# Mutating a nanobody against a Bacillaceae DUF3194 protein

The target was a DUF3194 domain-containing protein from Bacillaceae: MVDEQLIRYAAPELYQRMMETFSAFHIHPYEVQATLLKKESGYDVTIRFSSNFSQVVTAHFSYEQASHPDEEVNRFFENAANQCRSVLMAEYYKMIKP

The starting nanobody, numbered sequentially along its chain, was: EVQLVESGGGLVQPGGSLTLSCAASGFTFPGYIMAWYRQAPGKKRELVAGIGLGSFTIYADSVKGRFTISRDNAKNSVYLQMNSLRAEDTAVYYCAAMSRAPSRGPTPEVYWGQGTLVTVSS

A model of the two together, with the target as the first chain:
């Protein structure tokens, strides 16, 4: 059985890249949960966001990518951050507007 | 017990400035969306500005370019800088907090302050 782990402790370089990217999109750490699941060939990274963390994006990265984040890692985090920002803005606008 | 306490309201001339403050207690402030609403006599309460957990902001069209919302999570406070004030900005201004945390029902809980009066008059 393989347990999910917080990305910060298992893959600190991925965590750093994620935090830099999400901060540039103005996403607070409370707005997102990131975990990973260790596999034989690398990590499955899961990022959850929106209300109740019901929106999910996933990617698989090799152990080499986890230690030395490359352009594929960068694109994943940028796309995830952009999607997260769009969903959060819509949710917050609905909460504030009514 | 949740408390939101507004301050900084008062009488100001047209073209003047005021800074409103809202001090929060009784909840985990960084996890809440904060907003300012206002209500003039005989009118419905309307959104003035909102700020998310990060730094994204929303403004009513009538205040864009004149008002700035901000927050300080270390001080559990949200602010509204109001510049170039006009008579139509006269209202009671309310601080509001809305949880992103899962609610027990279909609508999020909203906490309100008691309000601070802003009067813009010659």
């Amino acid at each position: 059985m393989v347990d999910e782990q917080l990305i910060r402790y298992a893959a600190p370089e991925l965590y750093q890249r994620m935090m830099e990217t999400f901060s540039a999109f103005h996403i607070h750490p409370y707005e997102v949960q990131a975990t990973l699941l260790k596999k034989e060939s690398g990590y499955d990274v899961t990022i959850r966001f929106s209300s109740n963390f019901s929106q999910v994006v996933t990617a698989h990265f090799s152990y080499e990518q986890a230690s030395h984040p490359d352009e594929e890692v960068n694109r994943f985090f940028e796309n995830a951050a952009n999607q997260c920002r769009s969903v959060l803005m819509a949710e917050y606008y609905k909460m504030i507007k009514p | 017990e949740v408390q939101l306490v507004e301050s900084g309201g008062g009488l100001v001339q047209p073209g003047g400035s005021l800074t409103l403050s809202c001090a929060a207690s009784g909840f985990t402030f960084p996890g809440y969306i904060m907003a300012w609403y206002r209500q003039a006599p005989g009118k419905k309460r309307e959104l003035v500005a909102g700020i998310g957990l990060g730094s994204f902001t929303i403004y009513a069209d009538s205040v864009k370019g004149r008002f700035t919302i901000s927050r300080d999570n270390a001080k559990n406070s949200v602010y509204l800088q109001m510049n170039s004030l006009r008579a139509e900005d006269t209202a009671v201004y309310y601080c509001a907090a809305m949880s992103r945390a899962p609610s027990r029902g279909p609508t999020p809980e909203v906490y309100w302050g008691q309000g601070t009066l802003v009067t813009v008059s010659s």

Every structure here, and every verdict on whether binding rose, fell or held, was computed rather than measured.

## Gly31→Leu

Gly31, in the binder's CDR1, only grazed target Tyr30. The call for Gly31→Leu was that predicted binding stayed flat.

Leu31 and binder Pro102 both settled against Tyr30. Binder Arg100 traded its hydrogen bond to the target's Ser50 backbone for salt bridges with Glu31 and Glu91, while binder Leu53 lost touch with Glu31. Gains and losses may have cancelled, and the starting sequence remained the working design.

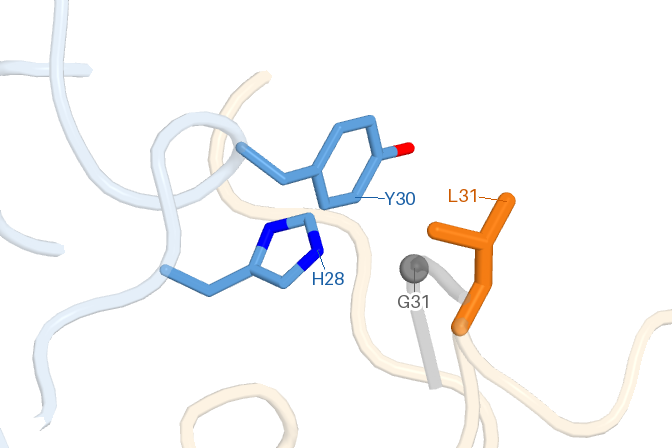
Gly31→Leu near target His28 and Tyr30, with the old residue in gray, the new one in orange and the target's in blue. Each close-up shows one of several predicted models, with close polar atoms joined by dashes; only those that persist from model to model count as bonds in the text.

## Phe56→Arg

Phe56, in CDR2, rested against target Met89 and Tyr92. The arginine variant came out of the prediction about level with the working design and was not kept.

Arg56 retained those partners and reached target Leu88, adding a salt bridge to Glu31 and hydrogen bonds to Tyr92 and the His26 backbone. These polar bonds may only have repaid the cost of taking a charge out of water.

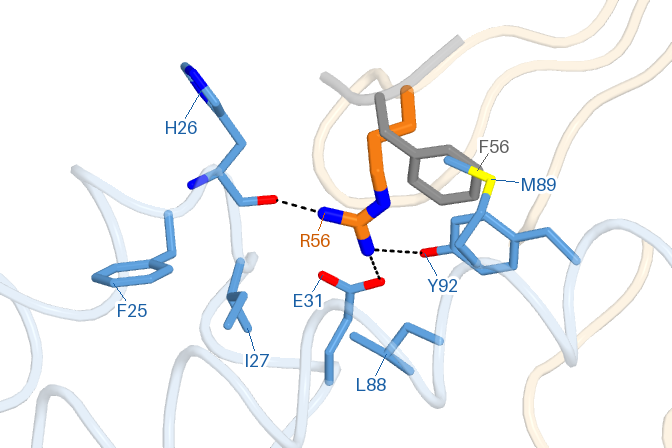
Phe56→Arg among target His26, Glu31, Leu88, Met89 and Tyr92.

## Leu53→Val

CDR2's Leu53 lay against target His28, Tyr30 and Glu31. With valine there, the nanobody was predicted to be a far poorer binder than the working design.

No reliable bound arrangement emerged. Valine is shorter and branches closer to the backbone, so it probably could not fill the patch as leucine did.

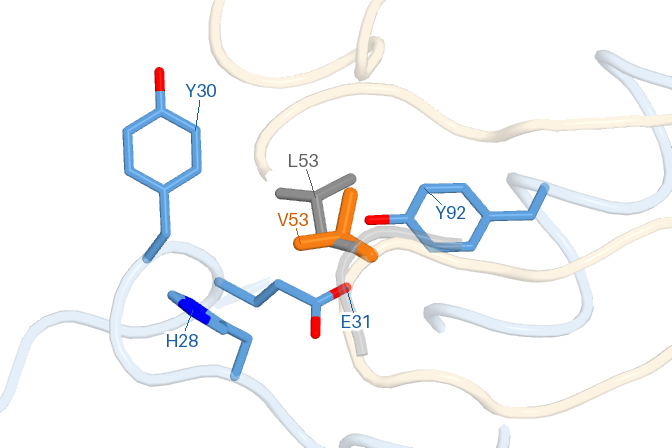
Leu53→Val beside target His28, Tyr30, Glu31 and Tyr92.

## Gly54→Arg

Next along CDR2, Gly54 brushed target His26, His28 and Glu31. For Gly54→Arg, the computed verdict was that binding went down.

The model could not place this nanobody with confidence. A long, charged side chain may simply have lacked room where glycine had sat.

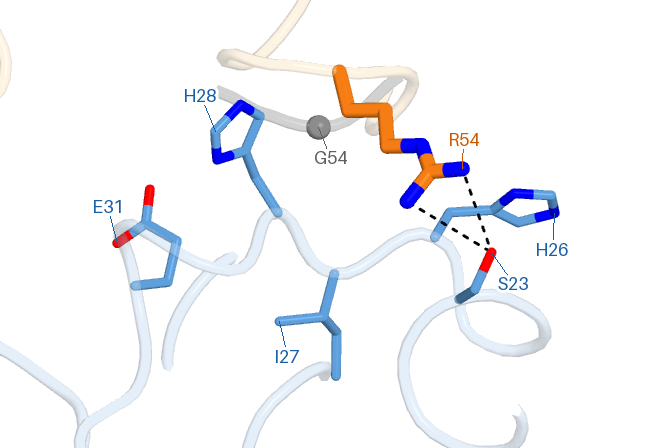
Gly54→Arg near target His26, Ile27, His28 and Glu31.

## Ile33→Tyr

Ile33, in CDR1, made hydrophobic contact with target Tyr92 and Met95. The tyrosine variant was modelled as a looser binder than the working design.

Its position on the target was uncertain, though crowding of the larger ring against the target helix was a plausible cause.

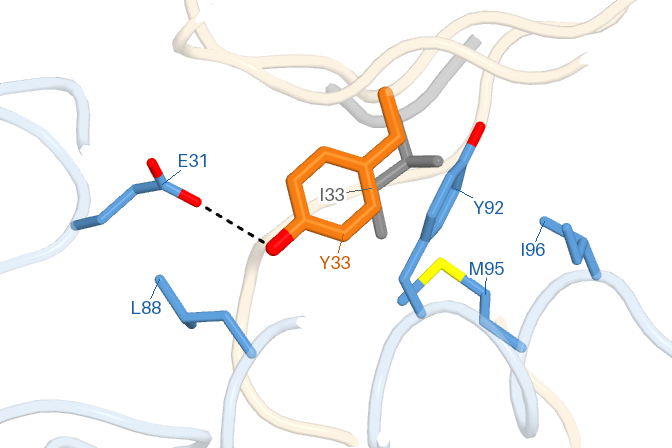
Ile33→Tyr facing target Tyr92, Met95 and Ile96.

## Gly52→His + Ser55→Gly

In CDR2, Gly52 made glancing contact with target Tyr92, as did Ser55 with target His26. Gly52→His + Ser55→Gly gave what was expected to be a much poorer binder.

There was no dependable complex to inspect. Histidine might have crowded Tyr92, or the new glycine might have loosened the loop, but the pair could not be disentangled.

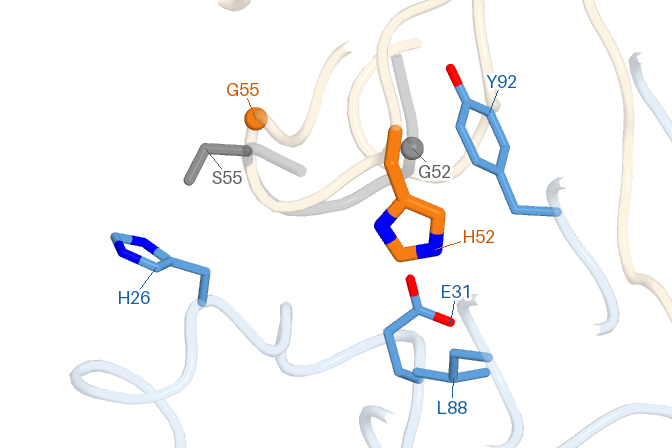
Gly52→His + Ser55→Gly with target His26, Glu31, Leu88 and Tyr92.

## Ser99→Tyr

Ser99, in CDR3, scarcely reached target Met95. The call on Ser99→Tyr was no real change in predicted binding, so the working design stood.

Tyr99 engaged Met95 no more than serine had, suggesting that its ring added little. Binder Arg100 gained salt bridges to target Glu31 and Glu91 and contact with Met95, but released the Ser50 backbone. Binder Leu53 and Pro108 also slipped off target Glu31 and Met95, respectively.

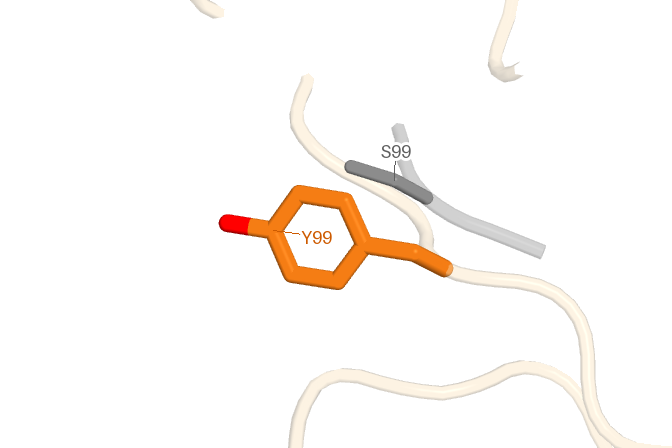
Ser99→Tyr, with no target residue close enough to be drawn.

## Phe56→Leu

The Phe56 ring, lying on target Met89 and Tyr92, was next replaced by leucine. This variant was predicted to bind more tightly and became the working design.

Leu56 nestled among target His26, Arg85, Leu88 and Met89, and binder Ile58 now reached Met89 too. A smaller hydrophobic side chain seemed to fit this patch better while leaving room for its neighbor.

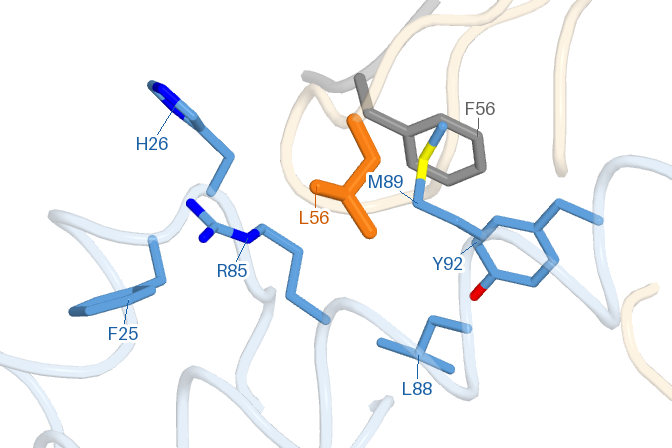
Phe56→Leu among target His26, Arg85, Leu88, Met89 and Tyr92.

## Gly54→Ser

In the new working design, Gly54 skimmed target His26, Ile27, His28 and Glu31. Serine in its place made for a poorer predicted binder.

Ser54 pressed against His28. That so small an addition was unfavorable suggested either very little space or a backbone shape best suited to glycine.

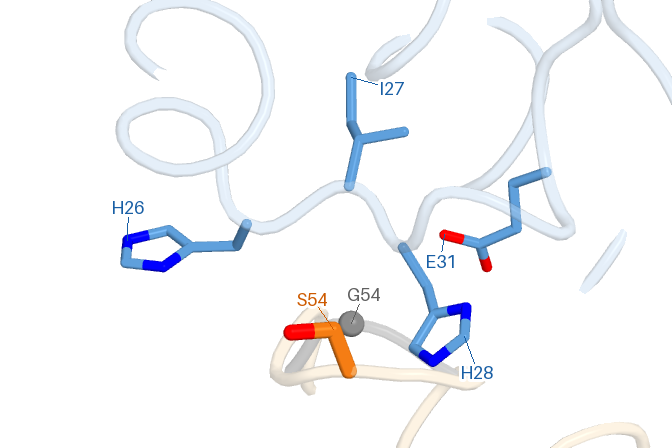
Gly54→Ser beside target His26, Ile27, His28 and Glu31.

## Leu56→Trp

Binder Leu56 contacted target His26, Arg85, Leu88 and Met89. The verdict on Leu56→Trp was that predicted binding fell sharply.

Trp56 touched Met89 and Tyr92, as phenylalanine had, and binder Ile58 lost Met89. The bulky ring apparently could not settle into the spot leucine used.

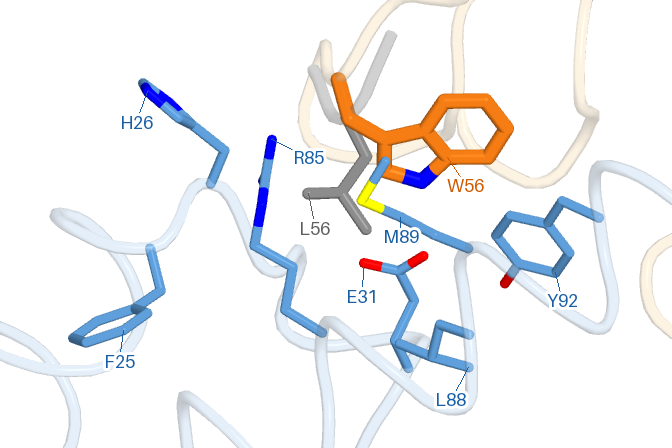
Leu56→Trp with target His26, Arg85, Leu88, Met89 and Tyr92.

## Val110→Arg

Val110, in CDR3, had no lasting contact with the target. The arginine variant was computed to be a far tighter binder, and Arg110 joined Leu56 in the working design.

Arg110 hydrogen-bonded to the backbone of target Met95 and Lys97, where the last helix gave way to the chain's tail. Carbonyl oxygens at a helix end often lack partners, and arginine probably supplied the reach and hydrogen-bond donors that valine could not.

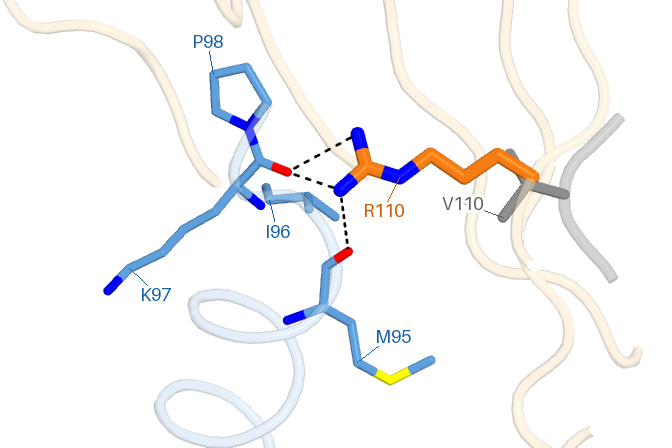
Val110→Arg near target Met95, Ile96, Lys97 and Pro98.

## Ile33→Phe + Gly52→Trp

Binder Ile33 leaned on target Tyr92 and Met95, while binder Gly52 just met Tyr92. With phenylalanine and tryptophan in their places, the nanobody was predicted to bind far more poorly than the working design.

No trustworthy docking resulted. Added bulk around Tyr92 may have held the surfaces apart, though neither mutation could be blamed individually.

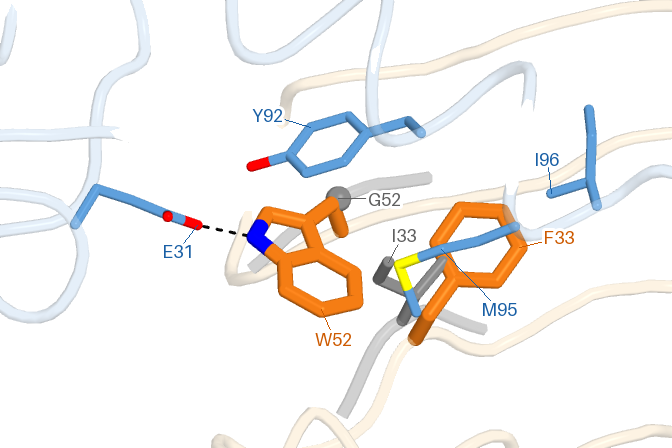
Ile33→Phe + Gly52→Trp with target Glu31, Tyr92, Met95 and Ile96.

## Gly52→Val + Arg110→Ser

Binder Gly52 lightly touched target Tyr92, and Arg110 held the backbone of target Met95 and Lys97. For Gly52→Val + Arg110→Ser, the call was a steep drop in modelled binding.

The complex was too uncertain to read. Serine was probably too short to replace arginine's hydrogen bonds, and valine may have crowded Tyr92. Either or both could have mattered.

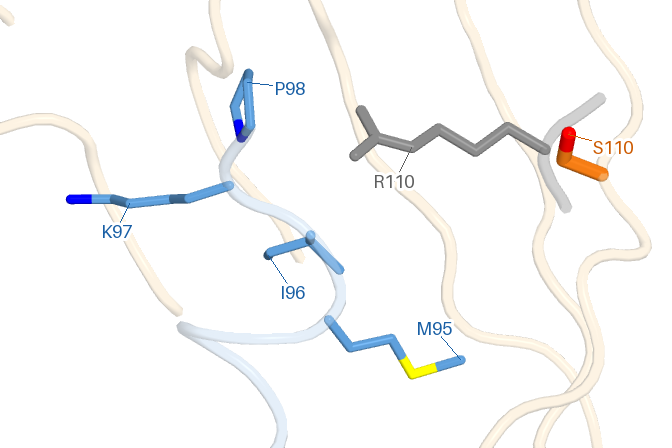
The Arg110→Ser mutation beside target Met95, Ile96, Lys97 and Pro98.

## Leu53→Ile

Binder Leu53, spanning target His28, Tyr30 and Glu31, was swapped for its isomer, isoleucine. The variant came out much looser than the working design in predicted binding.

Ile53 kept only His28, and binder Ser55 lost its hydrogen bonds and packing with target His26. Like valine, isoleucine branches right beside the backbone, so this site appeared to need leucine's shape as well as its hydrophobicity.

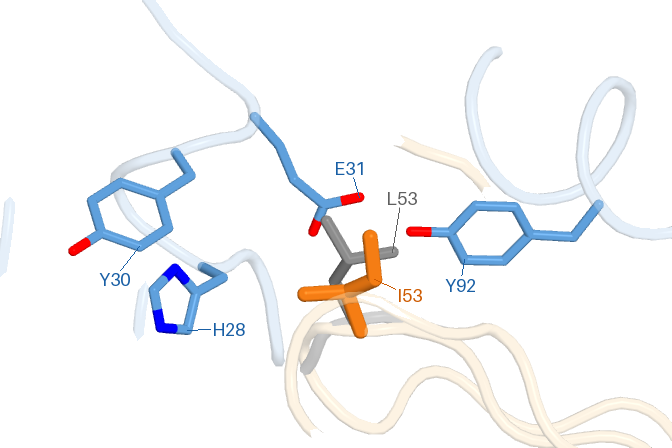
Leu53→Ile beside target His28, Tyr30, Glu31 and Tyr92.

## Thr57→Gly + Ile58→Val

In CDR2, Thr57 grazed target Met89, while Ile58 lay across Met89, Tyr92, Tyr93 and Ile96 of the target helix. Thr57→Gly + Ile58→Val yielded a poorer expected binder.

Gly57 remained at the fringe of Met89, and Val58 kept Met89 and Tyr93 but lost Tyr92 and Ile96. Reduced hydrophobic coverage was a likely cost, although extra flexibility from glycine could also have contributed.

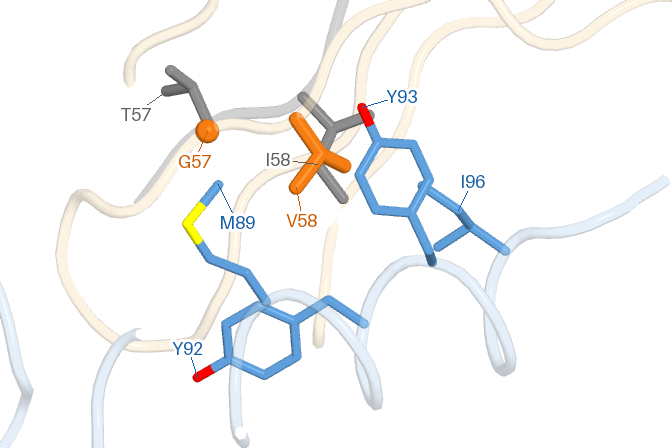
Thr57→Gly + Ile58→Val along target Met89, Tyr92, Tyr93 and Ile96.

## Gly54→Tyr

Binder Gly54 had only faint contact with target His26 and His28. The prediction for Gly54→Tyr was that binding went far down.

Tyr54 lay against both histidines, but binder Ser55 lost its backbone hydrogen bond to His26. Binder Pro102 gained contact with target Tyr30 and Glu31 and a backbone hydrogen bond to Asn52. These additions evidently did not compensate. As with arginine and serine, a side chain at 54 probably disturbed the fit of CDR2.

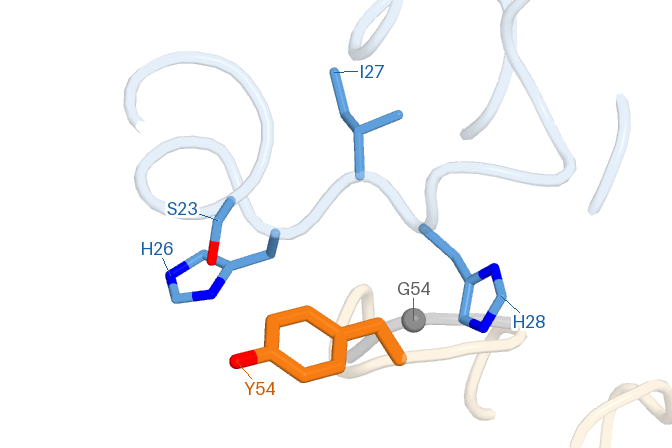
Gly54→Tyr near target Ser23, His26, Ile27 and His28.

## Ile33→Val + Ala101→Leu

Binder Ile33 sat on target Tyr92 and Met95, whereas Ala101 in CDR3 had no consistent partner. The Ile33→Val + Ala101→Leu variant was modelled as a tighter binder, and both mutations entered the working design.

Val33 kept the same partners with less bulk, and Leu101 reached target Tyr30. Either the trim or the new hydrophobic contact could have helped, as neither was tried alone. Binder Ser55 lost its hydrogen bonds and packing with target His26, so those seemed dispensable here.

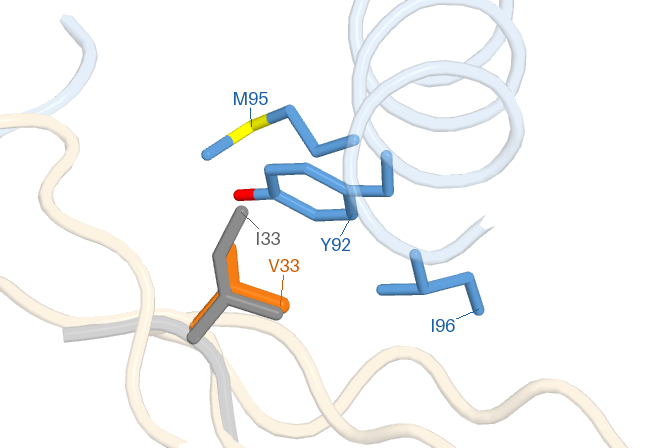
The Ile33→Val mutation facing target Tyr92, Met95 and Ile96.

## Leu56→Phe

Binder Leu56 now touched target His26, Arg85, Met89 and Tyr92. Restoring phenylalanine produced a poorer predicted binder than the working design.

Phe56 contacted target Arg85, Leu88, Met89 and Tyr92 but missed His26, and binder Ile58 again lost Met89. This supported the idea that an aromatic ring at 56 compromised the packing around it.

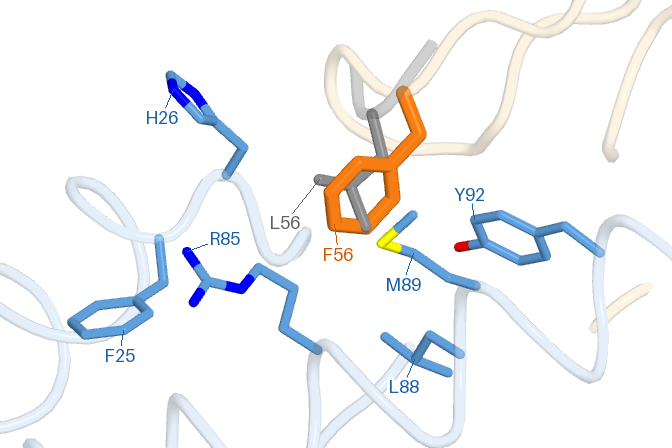
Leu56→Phe among target His26, Arg85, Leu88, Met89 and Tyr92.

## Gly31→Ile + Leu56→Gln

Binder Gly31 brushed target Tyr30, and Leu56 lay among target His26, Arg85, Met89 and Tyr92. The call for Gly31→Ile + Leu56→Gln was that computed binding declined.

Ile31 met Tyr30, and binder Leu53 gained Tyr92. Gln56 kept Met89 and Tyr92 and hydrogen-bonded to the His26 backbone, but lost Arg85. A polar amide may have suited this patch less well than leucine, though Ile31 could have shared the cost.

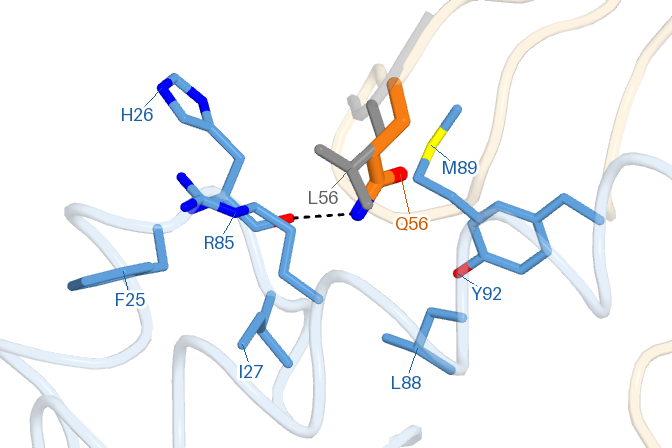
The Leu56→Gln mutation with target His26, Arg85, Met89 and Tyr92.

## Ile33→Val + Phe56→Leu + Ala101→Leu + Val110→Arg

The best design overall carried these four mutations. It had a confidently modelled interface and was predicted to bind far better than the starting nanobody.

Its sequence was: EVQLVESGGGLVQPGGSLTLSCAASGFTFPGYVMAWYRQAPGKKRELVAGIGLGSLTIYADSVKGRFTISRDNAKNSVYLQMNSLRAEDTAVYYCAAMSRLPSRGPTPERYWGQGTLVTVSS

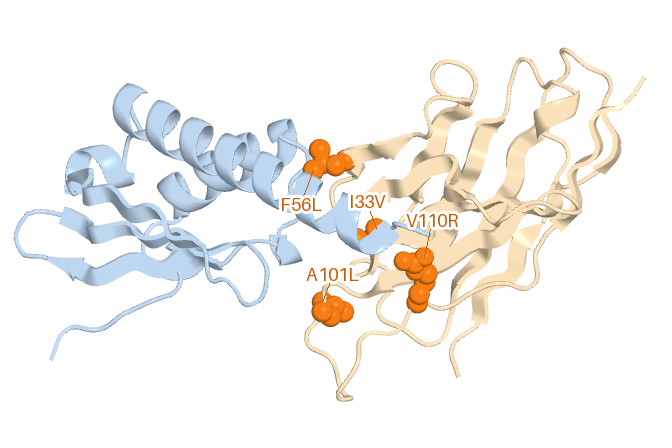
The final complex, with the target in pale blue, the binder in pale orange and the side chains that differ from the start as orange spheres.

## What this target wants from a binder

The predictions favored modestly sized hydrophobic side chains along the target helix bearing Met89, Tyr92, Tyr93, Met95 and Ile96. Binder Val33, Leu56, Ile58 and Met98 covered that face, with framework Leu47 and Tyr37 against Ile96 and Tyr37 also bonding to its backbone. At the target's His28, Tyr30 and Glu31 patch, they favored leucine at binder position 53, joined in the best design by Leu101 on Tyr30.

Arginines supplied polar anchors. Binder Arg110, bonded to the backbone of target Met95 and Lys97, brought the one large predicted gain from a single mutation, and binder Arg100 paired with target Glu31 and Glu91.

The predictions disfavored replacing binder Gly54, putting valine or isoleucine at 53, and placing aromatic rings at 33 or 56. Enlarging Gly52 and shortening Ile58 also looked risky, although both were tried only alongside other mutations. New contacts alone were a poor guide, and the favored binder kept its CDR2 glycines and used leucines at 53 and 56 to fit the target's surface.